Scientist: How does a nanobody grip a surface that mixes exposed aromatic rings with positively charged arginines and lysines? The target is a DNA-binding protein from Actinomycetota, possibly one domain of it.

Target sequence: MQTEIVRSWLTYKEAEQLVGLSRTTLWKLIGSGELEHRRVGRAVRINRESLEAYMRGEPAGSGGNSNDIEG

Starting nanobody: QVQLQESGGGLVQPGGSLRLSCSASGSTSSIFAMGWYRQALGKQRELVANIADGGTTIYIDSVKGRFTISRDNAKNMVYLQMNSLKPEDTAVYFCNALVDSDDPDVDFEDYWGQGTQVTVSS

Predicted complex (target, then binder):
Amino acid sequence: MQTEIVRSWLTYKEAEQLVGLSRTTLWKLIGSGELEHRRVGRAVRINRESLEAYMRGEPAGSGGNSNDIEG
Amino acid sequence: QVQLQESGGGLVQPGGSLRLSCSASGSTSSIFAMGWYRQALGKQRELVANIADGGTTIYIDSVKGRFTISRDNAKNMVYLQMNSLKPEDTAVYFCNALVDSDDPDVDFEDYWGQGTQVTVSS
Repeated sequence: MQTEIVRSWLTYKEAEQLVGLSRTTLWKLIGSGELEHRRVGRAVRINRESLEAYMRGEPAGSGGNSNDIEG
Repeated sequence: QVQLQESGGGLVQPGGSLRLSCSASGSTSSIFAMGWYRQALGKQRELVANIADGGTTIYIDSVKGRFTISRDNAKNMVYLQMNSLKPEDTAVYFCNALVDSDDPDVDFEDYWGQGTQVTVSS
């Protein structure tokens, strides 16, 4: 039983395997601003949390930051 | 190694049209996508439009409905038809190609043209 390292930043190949979308689809989502990504030199890495959030659908219509809860 | 040559830039009045062309030469068999970026004076280079070899397109919001990207894969050409031009479209337009990389850590290599000036002014 190996200690699993959960990667927060995925290659295209890892992202394809995680969510079952094609490389062209992921490329379009990145280029359209739908997925968070980071460029490290020539390498592109896709934010796993952003990808999983995208797969769950868009955020609800409530604001992302609410001061009404705790001020 | 891919070499890109732009053409079609120039001076045009607001509301006018221009068509940019870009040809790719060299090791073109691995081109995944081609497109256009622009850089206005004092600003960062920004995407305008991209098109993948299968026809999937990306446009930024400010050009949707006015600009159309198209691609001739057999000739390794990409075109940007720019209609209803506005002064804020003034920039140097750069052709870009994304080419599959031989490096296992890198999906795409970027190649760039030298740019063509588009000026929209009365």

Colleague: Every structure and effect on binding here is computed, not measured. Numbering runs sequentially along each chain, without an antibody scheme. Each nanobody mutant is built from and compared with the reference, the best design so far.

Scientist: What does T56N+E109W do?

Colleague: Thr56 in CDR2 touches target Thr24 and Lys28, and Glu109 in CDR3 forms a salt bridge with target Arg42. Predicted affinity decreases sharply. No reliable pose emerges, though losing the charge pair may contribute.

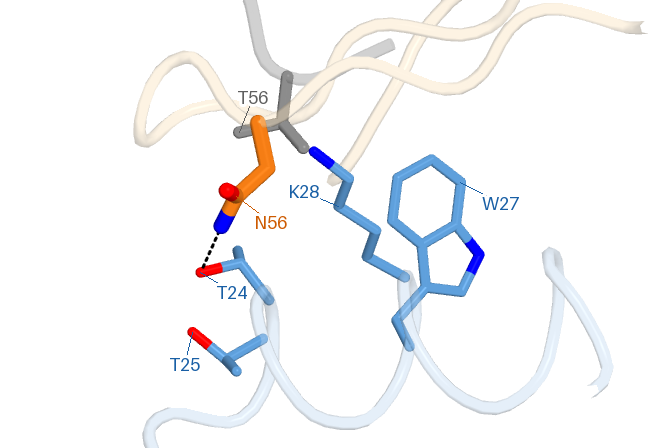
T56N near target Thr24, Trp27 and Lys28, with the old side chain gray, the new orange and the target blue. Dashes in these pictures mark polar contacts in a single prediction; a bond that most other predictions lack is treated as absent in the text.

Scientist: And A33P+A52D?

Colleague: Both alanines, in CDR1 and CDR2, lie against target Trp27. The calculation strongly disfavors this mutant and leaves its placement uncertain. Proline may distort the backbone, or aspartate may bury a charge against the ring.

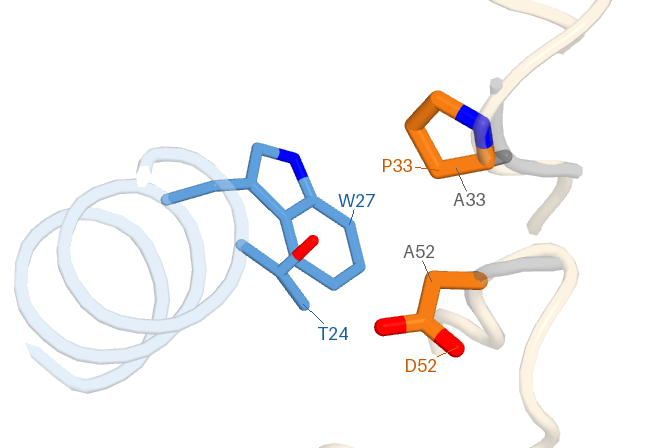
A33P+A52D laid onto the earlier pose, beside target Thr24 and Trp27.

Scientist: What about T57D+F108M?

Colleague: Thr57's backbone hydrogen-bonds to target Lys28, while Phe108 in CDR3 contacts target Tyr12 and Arg23. The pair is predicted to strengthen binding and becomes the reference. The pose shifts: Asp57 has no steady contact, and binder Asp103 loses its salt bridge to target Arg42. Met108 keeps both neighbors and pairs its backbone with target Val44. Its flexibility may let the loop settle, but neither substitution is tested alone.

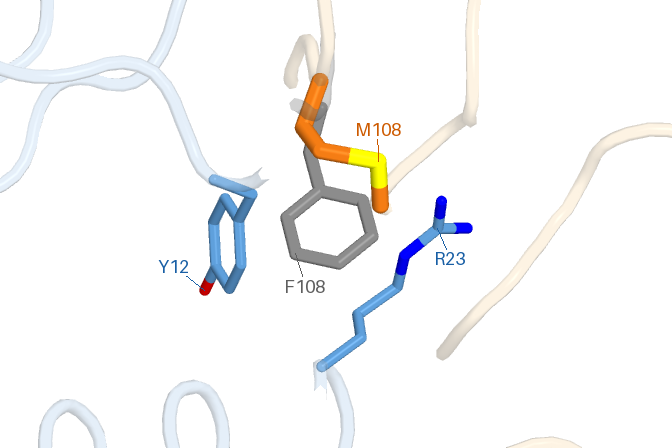
F108M beside target Tyr12 and Arg23, with the old binder laid onto the new pose.

Scientist: How does D100F+E109D fare?

Colleague: In CDR3, Asp100 pairs with target Arg23, and Glu109 rests against target Arg42. Binding is predicted to weaken greatly, with no dependable pose. Removing the Arg23 salt bridge is a plausible cause, though shortening residue 109 could also matter.

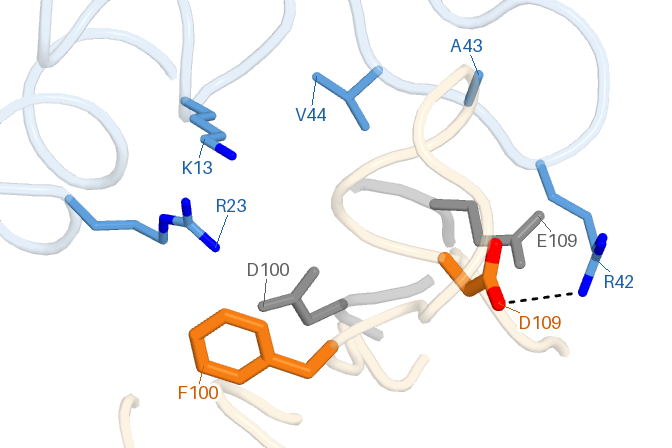
D100F+E109D near target Arg23 and Arg42.

Scientist: And T56D+D102E?

Colleague: Thr56 now touches target Trp27 and Lys28, while Asp102 in CDR3 has no steady partner. Predicted affinity increases, and both substitutions carry forward. Asp56 lies against target Thr24 and Lys28, and Glu102 stays unengaged. An acid near that lysine probably helps, although its effect is not isolated.

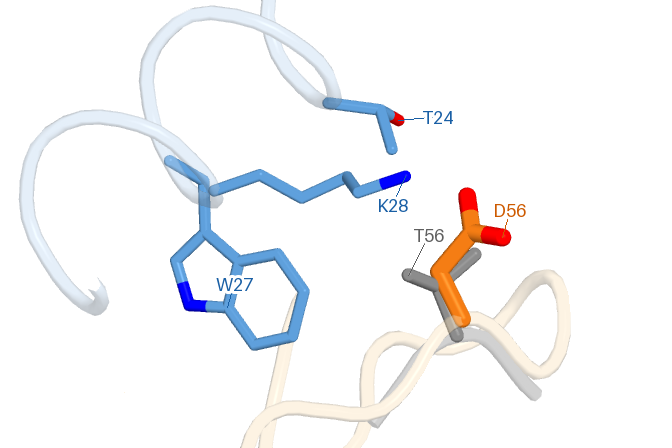
T56D beside target Thr24, Trp27 and Lys28.

Scientist: What happens with V106N+Y111F?

Colleague: In CDR3, Val106's backbone hydrogen-bonds to target Arg45, and Tyr111 leans on target Arg42. The calculation disfavors the pair. Phe111 retains its contact, but Asn106 only grazes target Ala43 and Arg45, so the lost hydrogen bond may be the cost.

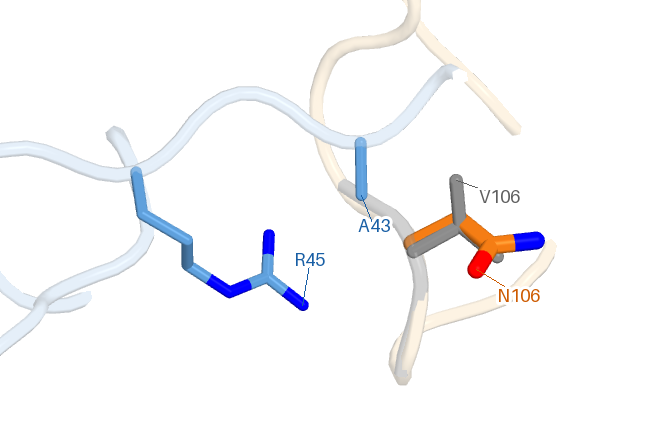
V106N near target Ala43 and Arg45.

Scientist: What about N50K+D57I?

Colleague: In CDR2, Asn50 touches target Trp27, and Asp57 has no lasting contact. This mutant is favored and becomes the reference. Lys50 lies against Trp27 and hydrogen-bonds to its backbone, plausibly because a long chain tipped with an amine can do both. Ile57 has no steady partner, but could contribute indirectly.

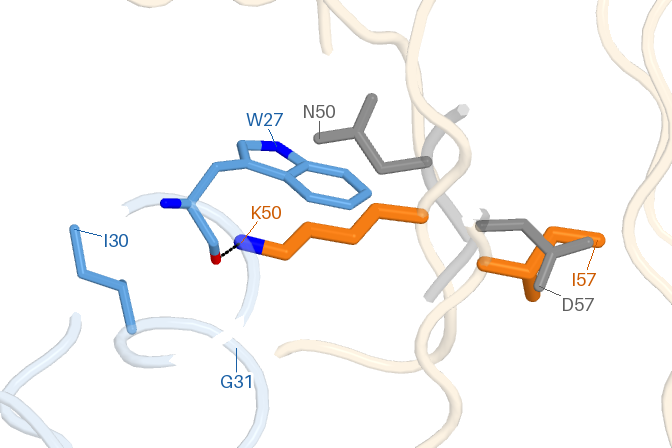
N50K+D57I with target Trp27, Ile30 and Gly31.

Scientist: And K50M+D107S?

Colleague: Lys50 makes those two contacts, while Asp107 in CDR3 touches target Thr11 and Tyr12 and hydrogen-bonds to the latter's backbone. Predicted affinity falls steeply. Met50 still touches target Trp27 and Ser107 keeps Thr11, but both bonds to the target backbone vanish, which may explain the fall.

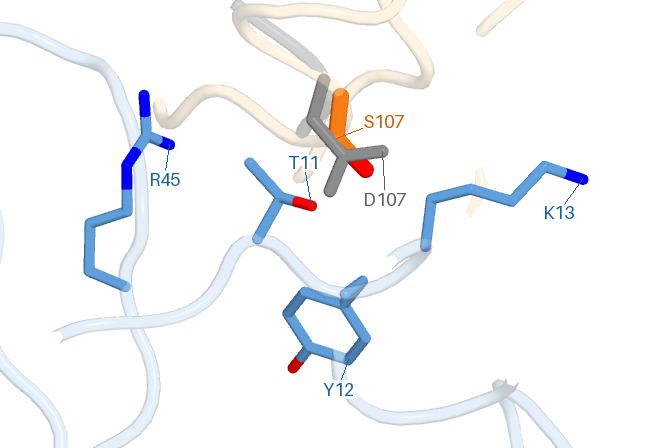
D107S beside target Thr11, Tyr12 and Lys13.

Scientist: How does K50M+D107E compare?

Colleague: It replaces the same residues, facing target Trp27, Thr11 and Tyr12. It is predicted to weaken binding relative to the reference, though less severely. Glu107 bonds to the backbone of target Tyr12 and Lys13, suggesting that an acid suits this spot better than serine. However, Met50 lacks lysine's hydrogen bond, and a shifted pose trades CDR3 backbone bonds for salt bridges.

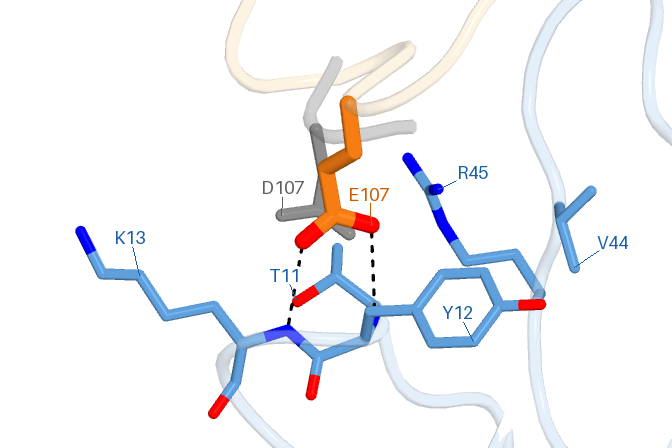
D107E near target Thr11, Tyr12, Lys13 and Arg45.

Scientist: What does I58E+L98E do?

Colleague: Ile58 in CDR2 covers target Trp27, Lys28 and Gly31, and Leu98 in CDR3 touches target Tyr12. The pair is strongly disfavored. Glu58 keeps only Lys28, and Glu98 hydrogen-bonds to Trp27. New polar contacts apparently cannot repay the lost hydrophobic packing.

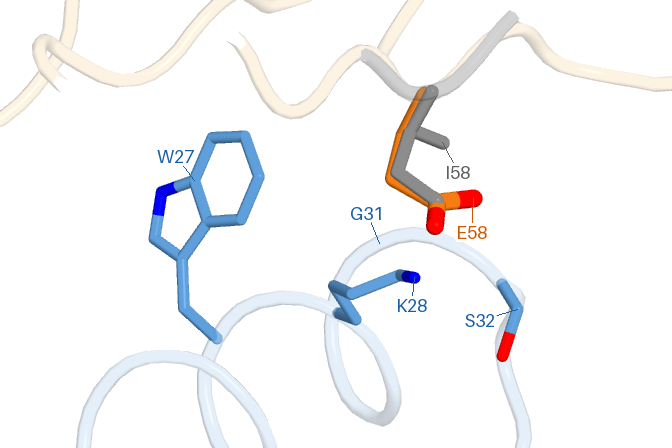
I58E beside target Trp27, Lys28 and Gly31.

Scientist: And K50Y+Y111H?

Colleague: Lys50 engages target Trp27, and Tyr111 meets target Arg42. Predicted affinity decreases greatly. Tyr50 touches Trp27 without bonding to its backbone, and the smaller His111 scarcely reaches Arg42. Either loss could be responsible.

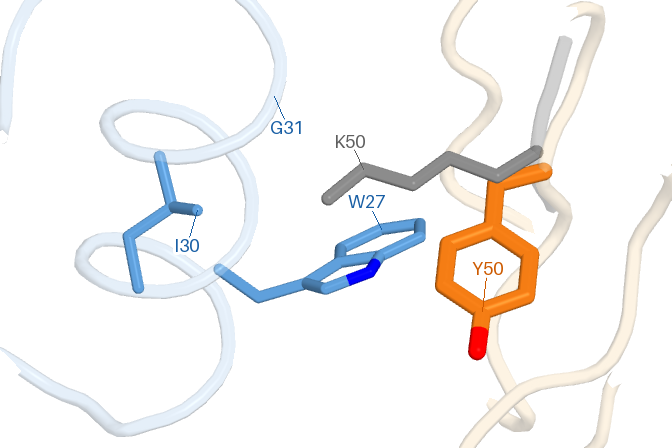
K50Y near target Trp27, Ile30 and Gly31.

Scientist: What about K50N+I58Y?

Colleague: Both old residues contact target Trp27, with Ile58 also spanning Lys28 and Gly31. Binding is predicted to be much weaker. Restoring Asn50 removes the backbone bond, while Tyr58 sits on target Gly31 and Ser32, perhaps too bulky for isoleucine's place.

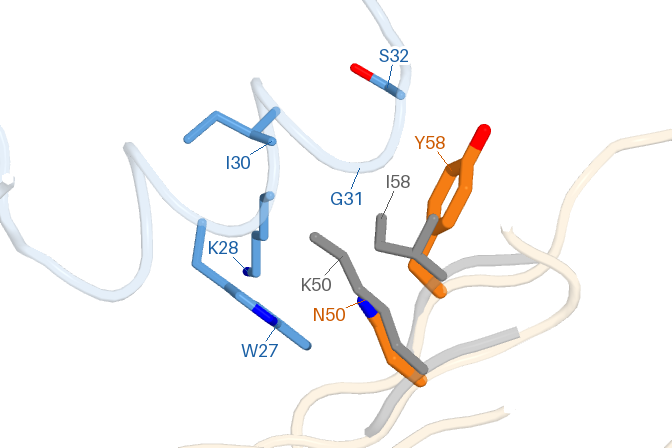
K50N+I58Y with target Trp27, Lys28, Gly31 and Ser32.

Scientist: How does E109I+D110E fare?

Colleague: Glu109 touches target Arg42. Its neighbor Asp110 pairs backbones with that arginine and forms a salt bridge with target Arg39. Predicted affinity is essentially unchanged, so the reference stays. Those interactions persist, and added contacts, Ile109 with target Ala43 and Glu110 with target Val44, bring no evident gain.

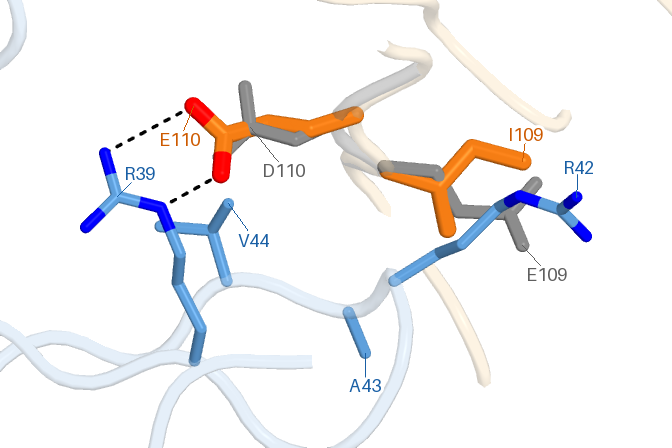
E109I+D110E beside target Arg39, Arg42, Ala43 and Val44.

Scientist: And D107S+E109I?

Colleague: Asp107 meets target Thr11 and Tyr12, and Glu109 target Arg42. The calculation disfavors this mutant. Ser107 leaves Tyr12 and bonds to the backbone of target Lys13, while Ile109 again adds Ala43. Since Ile109 appears tolerated alongside Glu110, serine is the likelier cause.

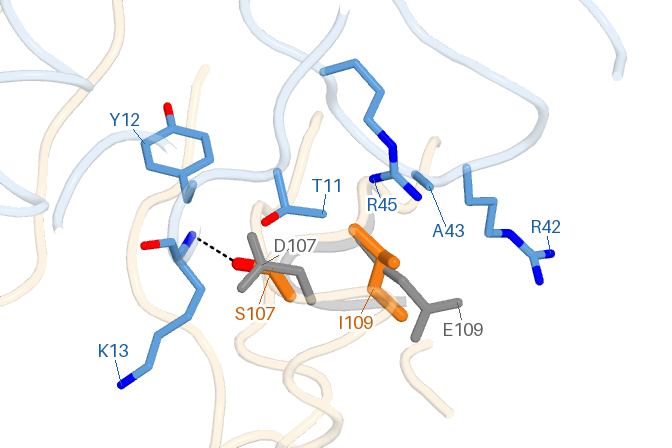
D107S+E109I near target Tyr12, Lys13, Arg42 and Ala43.

Scientist: What happens with V106D+D107T?

Colleague: Val106 hydrogen-bonds to target Arg45, and Asp107 to target Tyr12. Predicted affinity decreases. Asp106 gains a salt bridge with target Arg23, but Thr107 moves to target Ala43, and binder residues 105 and 106 lose their backbone bonds to Arg45. The rearrangement seems to cost more than the charge pair supplies.

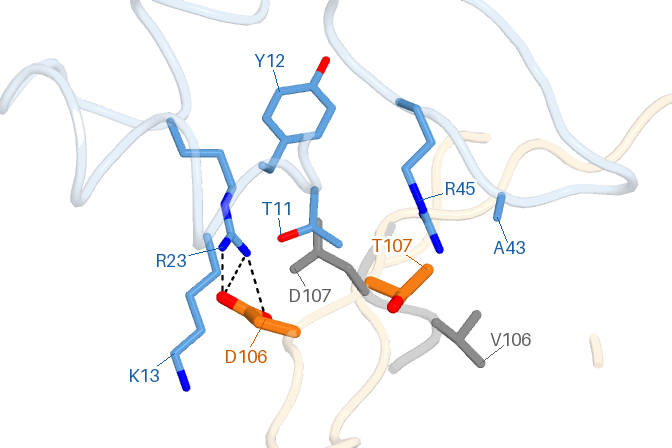
V106D+D107T with target Tyr12, Arg23, Ala43 and Arg45.

Scientist: What about F32G+D56Q?

Colleague: Phe32 in CDR1 covers target Arg23, Thr24 and Trp27. Asp56 touches Thr24 and now forms a salt bridge with target Lys28. The pair is predicted to weaken binding drastically, leaving no trustworthy pose. Losing the ring, the charge or both could explain it.

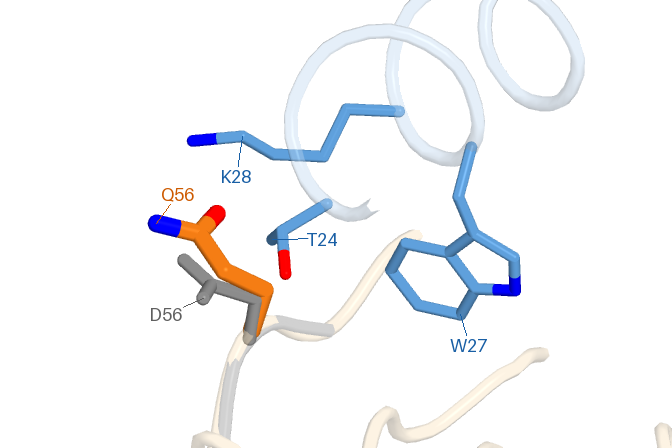
D56Q laid onto the earlier pose, beside target Thr24, Trp27 and Lys28.

Scientist: And F32Y+E109F?

Colleague: Phe32 sits on that same helical patch, and Glu109 on target Arg42. This mutant is disfavored. Tyr32 keeps target Arg23 and Trp27 and hydrogen-bonds to Thr24, while Phe109 still touches Arg42. These contacts do not explain the result.

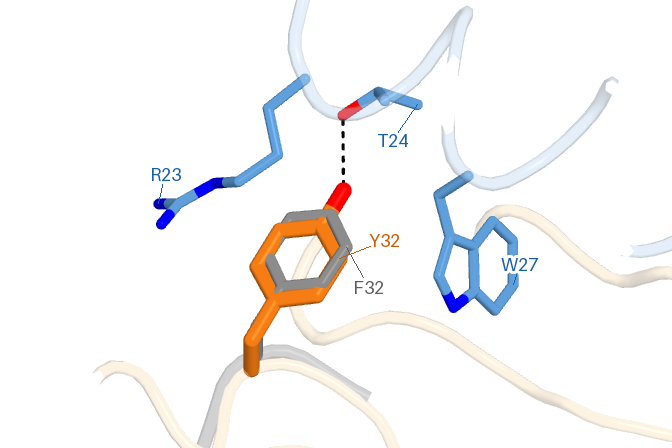
F32Y near target Arg23, Thr24 and Trp27.

Scientist: Which design is best overall?

Colleague: The one carrying N50K+T56D+T57I+D102E+F108M. The calculation strongly favors it over the start and models its interface with confidence.

Final sequence: QVQLQESGGGLVQPGGSLRLSCSASGSTSSIFAMGWYRQALGKQRELVAKIADGGDIIYIDSVKGRFTISRDNAKNMVYLQMNSLKPEDTAVYFCNALVDSEDPDVDMEDYWGQGTQVTVSS

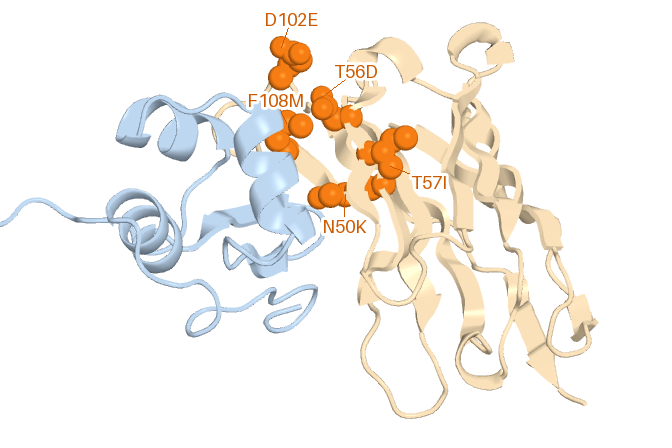
The final complex, with the target pale blue, the binder pale orange and side chains that differ from the start as orange spheres.

Scientist: So what does this target want from a binder?

Colleague: Paired substitutions make individual roles tentative. Around target Trp27, the predictions favor binder Phe32 and Ile58 for hydrophobic packing, small alanines at 33 and 52, and Lys50 reaching the backbone. They favor acids at binder positions 56, 100 and 110, facing target Lys28, Arg23 and Arg39, and at 107, against the backbone of target Tyr12. The favored CDR3 carries a flexible Met108 and bonds through its own backbone to target Arg42, Val44 and Arg45.

Binder positions 109 and 110 tolerate isoleucine and glutamate together. The predictions argue against acids in place of the nonpolar residues around Trp27, tyrosine at binder positions 32, 50 or 58, and trading backbone hydrogen bonds for extra salt bridges.